Q: What surface of the target does this minibinder cover?

A: The site is a patch of loops, strands and helices on the Cache domain of McpA, a methyl-accepting chemotaxis protein from Pseudomonas putida. Every structure and change in binding here is computed, not measured.

Q: The target sequence is: NTIRQNIEASVQQSGALTASSVQNWMSGRILVLENLAQDIGQQGAGDTLAGLIEQPSYTRNFLFTYLGQANGEFTQRPDAQMPAGYDPRQRPWYGAAANAGQTVLTAPYQGAVGGLMVTIATPVKSKRNGELIGVVGGDVTLDTLVEIINSVDFGGIGHAFLADANGQVIVSPNKDQVMKNLKDIYPGSNLRVAAGMQDVTLDGQDRIISFAPVAGLPSAQWYIG

The 63-residue starting binder is: MPMTREELAQRIDELYYKNAHADDFERQGIDLWREALRSGFSYREIDEAYRAIVERHRAARAQ

How does each trial work?

A: It mutates the parent sequence, the best binder so far, and is compared with it. The starting binder has no reliable placement on the target, so its residues have no assignable contacts.

Q: Should I expect Glu26→Gln/Arg34→Gln, removing opposite charges from helix 2, to boost binding?

A: No, expect a decline. The placement stays uncertain, so contacts cannot explain why.

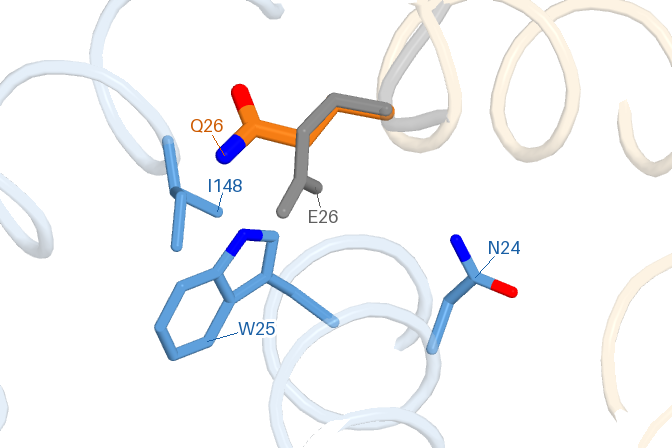
Glu26→Gln near target Asn24, Trp25 and Ile148 (blue), with the old side chain gray, the new one orange and the old binder overlaid on the new pose. In every panel, a dashed line is a polar contact in that particular model; the text goes by what most predictions agree on, which may be fewer bonds.

Q: Which way does Ala22→Glu/Trp33→Phe, adding charge to a loop and shrinking a helix 2 aromatic, shift affinity?

A: Neither way; predicted affinity is about the same, and the pose remains unresolved.

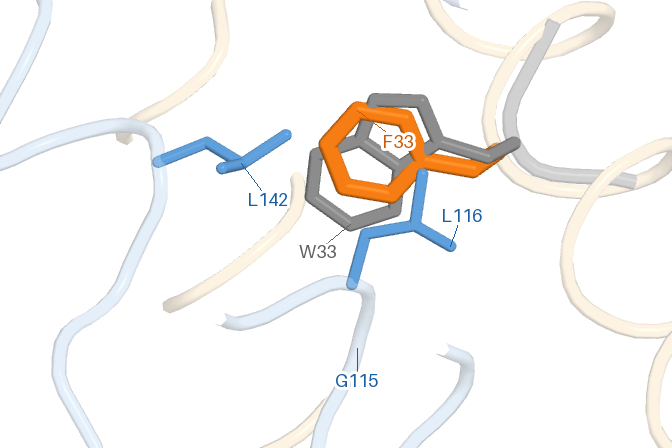
Trp33→Phe with target Gly115, Leu116 and Leu142.

Q: How do you rate Ala20→Leu/Trp33→Ile, putting branched hydrophobic side chains in that loop and helix 2?

A: Negative for predicted affinity, with no dependable contacts to suggest a cause.

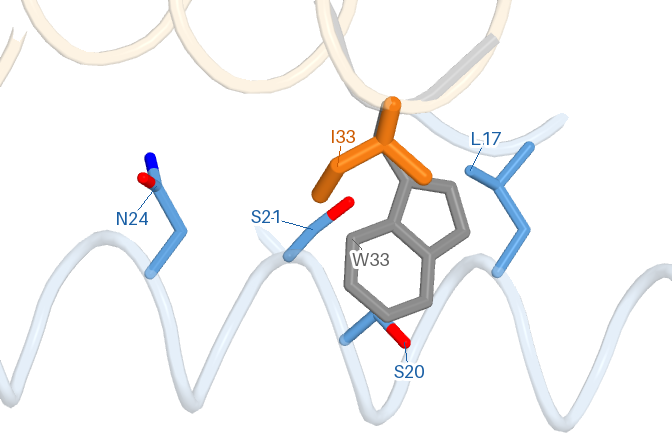
Trp33→Ile with target Leu17, Ser20, Ser21 and Asn24, old binder overlaid.

Q: Tighter or looser after Ile30→Trp/His57→Leu, adding bulk to helix 2 and removing polarity from helix 3?

A: Looser, by prediction. The added nonpolar surface brings no settled pose.

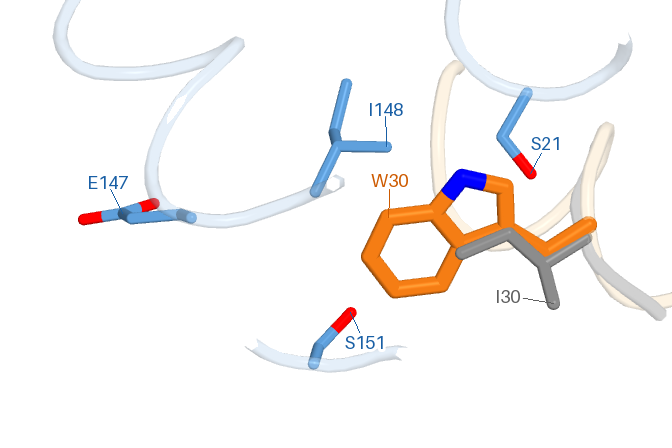
Ile30→Trp with target Ser21, Glu147, Ile148 and Ser151, old binder overlaid.

Q: Phe25→Ser/Ile30→Leu removes a ring and moves a side-chain branch in helix 2. What follows for target engagement?

A: Weaker engagement is expected, though no trustworthy interface shows why.

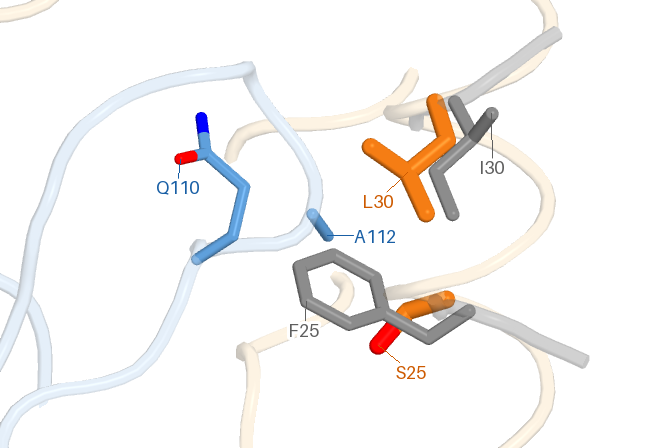
Phe25→Ser/Ile30→Leu with target Gln110 and Ala112, old binder overlaid.

Q: After Phe25→Gln/Tyr43→Asn, trading aromatics for amides in helices 2 and 3, how well does it bind?

A: Less well, the prediction says. Losing the rings may matter, but the pose is too uncertain to tell.

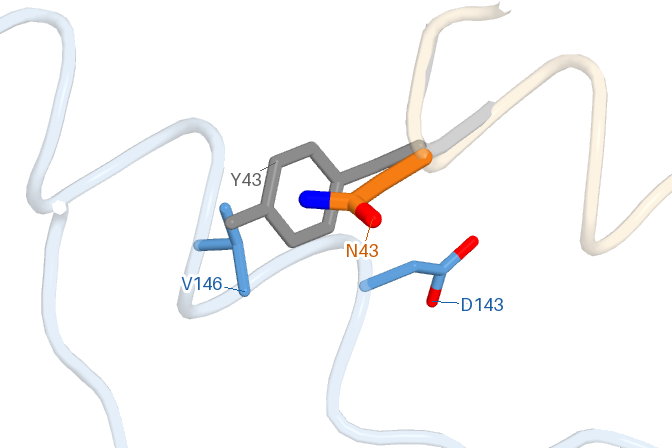
Tyr43→Asn with target Asp143 and Val146, old binder overlaid.

Q: Should I expect a boost from Tyr43→Glu/Tyr50→Phe, replacing one helix 3 tyrosine with an acid and removing another's hydroxyl?

A: No, expect a decline, again without a clear placement to interpret.

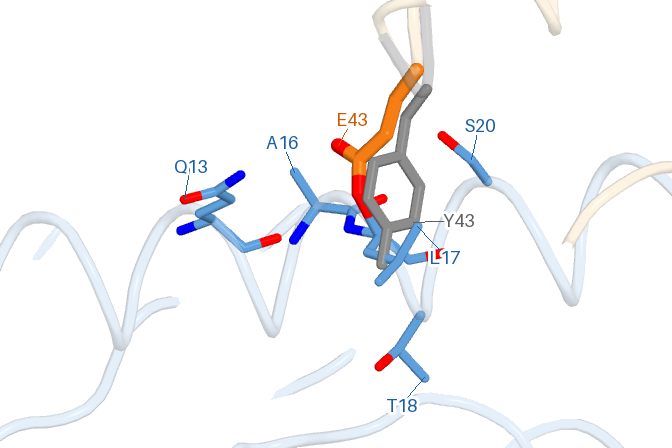
Tyr43→Glu with target Gln13, Ala16 and Leu17, old binder overlaid.

Q: In which direction does Phe25→Trp/Ser42→Gln, enlarging side chains in helix 2 and the following loop, move affinity?

A: Neither; computed affinity hardly moves, and where the binder sits is still in doubt.

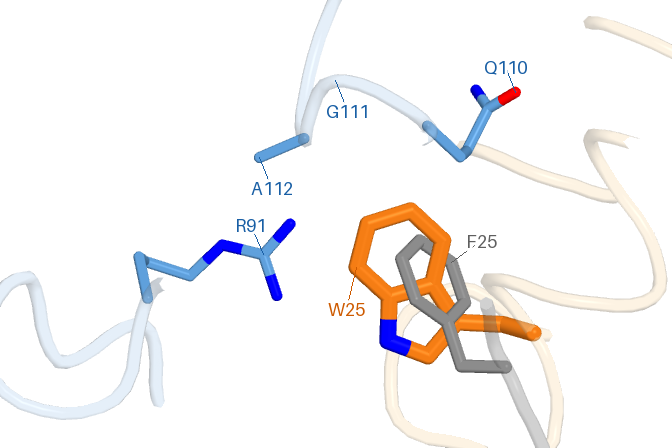
Phe25→Trp with target Arg91, Gln110, Gly111 and Ala112.

Q: Is Arg51→Trp/Val54→Tyr, adding large aromatics to helix 3, positive, negative or null?

A: Null, as modelled, with no firm pose. The starting binder remains the parent sequence.

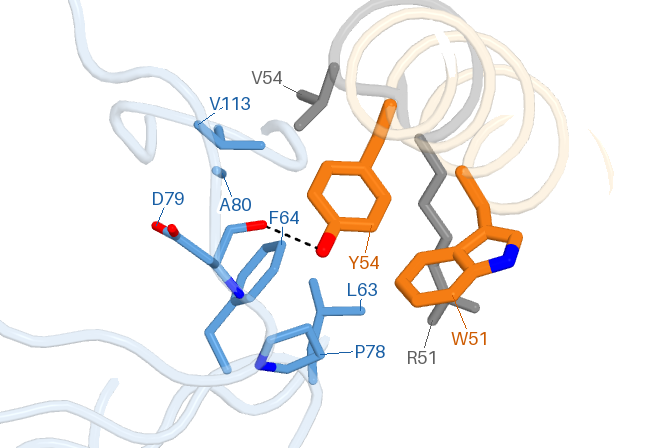
Arg51→Trp/Val54→Tyr with target Leu63, Phe64, Ala80 and Val113.

Q: Tighter or looser after Glu26→Gln/Asp47→Thr, removing acids from helices 2 and 3?

A: Tighter, by prediction, and a credible pose emerges. Binder Gln26 rests against target Gln110 and hydrogen-bonds to its backbone. Binder Thr47 touches target Thr141 and hydrogen-bonds to target Asp143, which would plausibly repel the old aspartate. Neither mutation is tested alone, and Glu26→Gln also appears in the unfavorable first trial, so credit goes to the pair. Both enter the parent sequence.

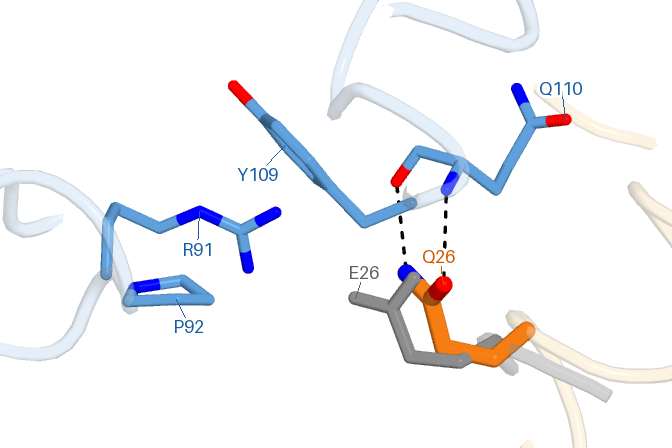
Glu26→Gln with target Arg91, Pro92, Tyr109 and Gln110.

Q: Binder Arg34, in helix 2, lies against target Lys180. What does Arg34→Trp do for engagement?

A: Little change is expected, so it is not kept. Tryptophan spreads across target Lys175 through Lys180, and binder His21 and Trp33 gain contacts. However, binder Ile30 and Leu37 lose packing, and binder Arg38 loses its salt bridge. Gains and losses may cancel.

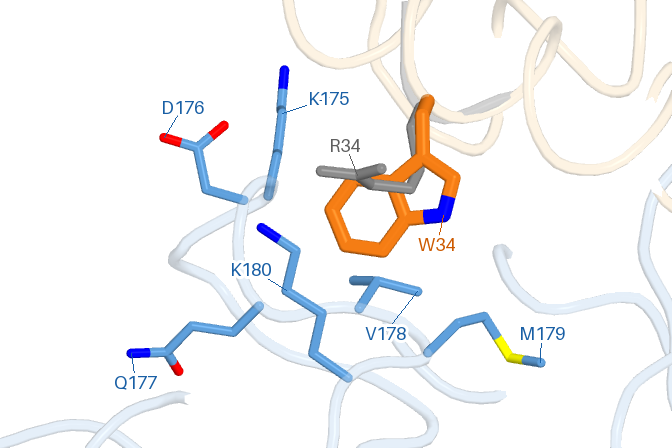
Arg34→Trp with target Lys175 through Lys180.

Q: Binder Arg38, in helix 2, forms a salt bridge with target Asp176 near the like-charged Lys180. Binder Arg44, in helix 3, pairs with target Glu147. How is binding after Arg38→Glu/Arg44→Tyr?

A: Predicted to be far weaker, with no reliable pose left. Both salt bridges lose their positive partner, a likely cause, and glutamate may repel target Asp176.

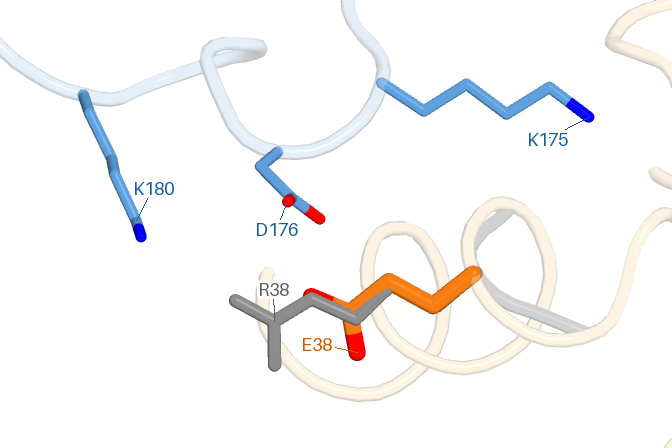
Arg38→Glu with target Lys175, Asp176 and Lys180.

Q: In binder helix 2, Phe25 touches target Gln110 and Trp33 touches target Leu116. Should I expect Phe25→Leu/Trp33→Phe to boost binding?

A: No, expect a steep decline and an uncertain placement. Shrinking both side chains together may leave too little packing against that target loop.

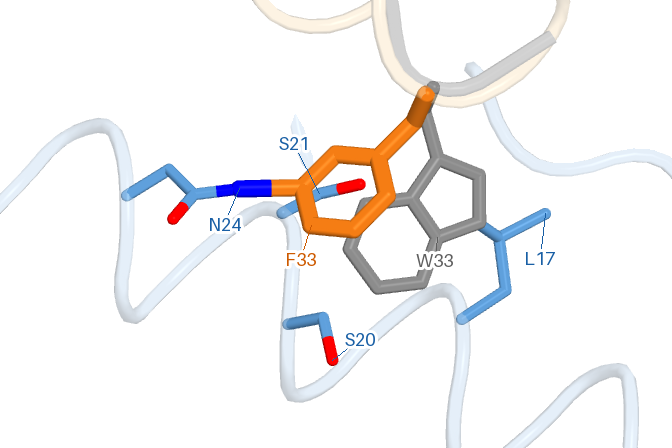
Trp33→Phe with target Leu17, Ser20, Ser21 and Asn24, old binder overlaid.

Q: Binder Tyr16, in helix 1, lies along target Ala112, Val113 and Gly114, hydrogen-bonding to target Gln110 and the backbone of Gly114 and Gly115. Which way does Tyr16→Leu shift affinity?

A: Sharply upward, by prediction, and it joins the parent sequence. Leucine keeps only the contact with target Val113, while binder Leu15, Trp33 and Arg58 newly reach target Gln110, Gly115 and Ala80, respectively. The smaller, nonpolar side chain may let the whole binder seat better, outweighing the lost hydrogen bonds.

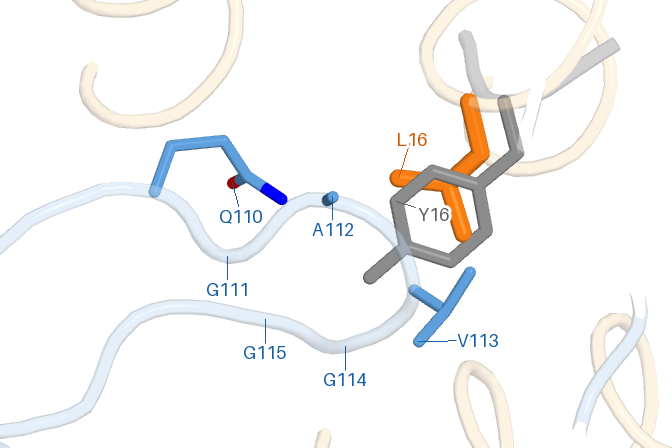
Tyr16→Leu with target Gln110 through Gly115.

Q: Binder Gln26 still hydrogen-bonds to target Gln110's backbone, and binder Arg44 pairs with target Glu147. How do you rate Gln26→His/Arg44→His?

A: Strongly negative for computed affinity, and the pose becomes unreliable. Histidine, mostly neutral, probably cannot replace arginine's charge and reach, and its ring may not reproduce glutamine's hydrogen bond.

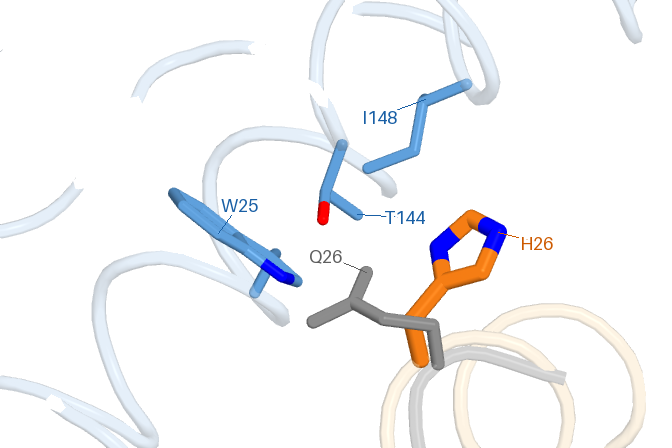
Gln26→His with target Trp25, Thr144 and Ile148, old binder overlaid.

Q: Binder Gly29, in helix 2, grazes target Gln110 and Leu116, while binder Arg58, in helix 3, meets target Asp79 and Ala80. Tighter or looser after Gly29→Val/Arg58→Tyr?

A: Much looser, as modelled, with no dependable placement. Valine may crowd a gap that suits glycine, though the tyrosine could also be responsible.

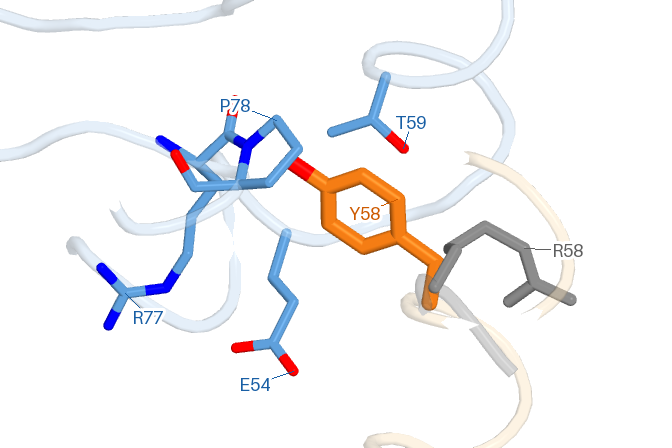
Arg58→Tyr with target Glu54, Thr59, Arg77 and Pro78, old binder overlaid.

Q: Binder Leu37, in helix 2, contacts target Lys175 and Val178, and binder Arg51 contacts target Leu63. What follows from Leu37→Trp/Arg51→Met?

A: About the same predicted engagement, so neither is kept. Methionine reaches target Phe64 as well as Leu63, and binder Arg34 no longer sits close to target Lys180's like charge. But tryptophan retains only target Lys175, and binder Tyr43 loses target Val171 and Val178, perhaps an even trade.

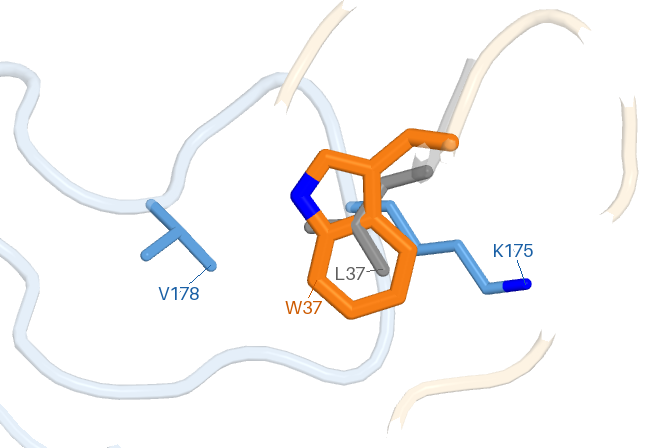
Leu37→Trp with target Lys175 and Val178.

Q: Binder His21, in a loop, hydrogen-bonds to target Ala84's backbone. Binder Thr47 touches target Thr141 and Asp143, hydrogen-bonding to the latter. After His21→Lys/Thr47→Phe, how well does it bind?

A: Less well, by prediction. Lysine only brushes target Ala84, and phenylalanine lies against target Leu63 and Thr141. Both hydrogen bonds go, along with some packing by binder Phe25 and Trp33. That apparently outweighs new hydrogen bonds from binder Arg34 and Arg44.

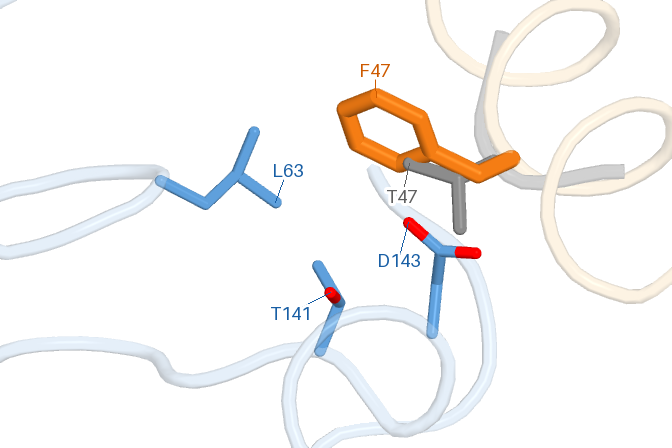
Thr47→Phe with target Leu63, Thr141 and Asp143.

Q: Binder Trp33 sits against target Gly115, Leu116 and Leu142, and binder Val54 against target Ala80 and Val113. Should I expect Trp33→Tyr/Val54→Ser to boost binding?

A: Yes, a boost is predicted, and both are carried forward. Tyrosine keeps the leucine contacts, serine just skims target Val113, and binder Phe25 loses target Gly111. Binder Arg34 gains a hydrogen bond to target Asp176's backbone. A small reseating may help, but the contacts do not fully explain the gain.

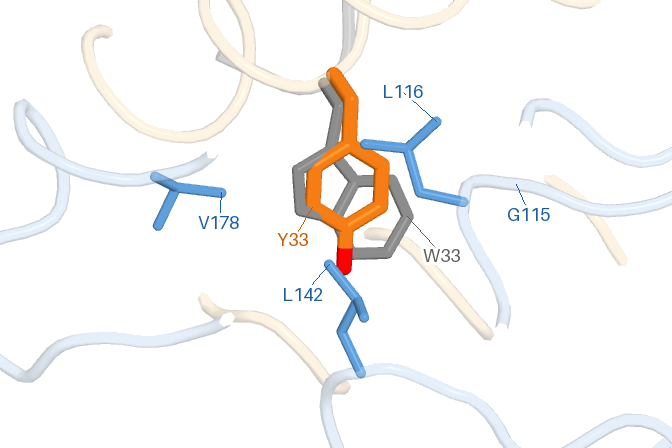
Trp33→Tyr with target Gly115, Leu116, Leu142 and Val178.

Q: Which design is best overall?

A: The one carrying Tyr16→Leu/Glu26→Gln/Trp33→Tyr/Asp47→Thr/Val54→Ser, with a confidently modelled interface and far better predicted binding than the start: MPMTREELAQRIDELLYKNAHADDFQRQGIDLYREALRSGFSYREITEAYRAISERHRAARAQ

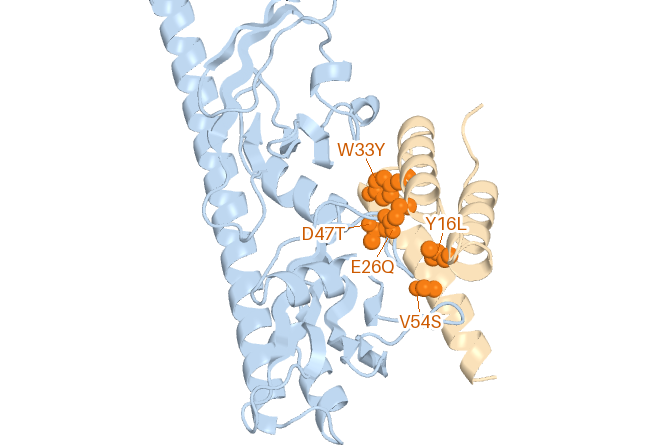
The final complex, with the target pale blue, the binder pale orange and the mutated side chains as orange spheres.

Q: What does this target want from a binder?

A: Along the target loop from Gln110 to Leu116, the predictions favor leucine over tyrosine at binder position 16, the only gain traced to a single mutation. The favored binder also sets Phe25 and a hydrogen-bonding Gln26 against target Gln110, and aromatic Tyr33 against target Leu116 and Leu142.

At the target's acids, it offers a small neutral hydroxyl, Thr47, to Asp143, and positive Arg44 and Arg61 to Glu147 and Asp79. Binder Tyr43 covers a hydrophobic patch including target Leu142, Val146, Val171 and Val178, while binder Tyr17, His21 and Arg34 hydrogen-bond to the target backbone.

The predictions disfavor removing the arginines at binder positions 38 and 44, shrinking 25 and 33 together, histidine at 26, and bulk at 29 or 47, though each warning comes from paired mutations. Tryptophan at 34 brings no predicted gain, so judge a side chain by how the whole interface responds.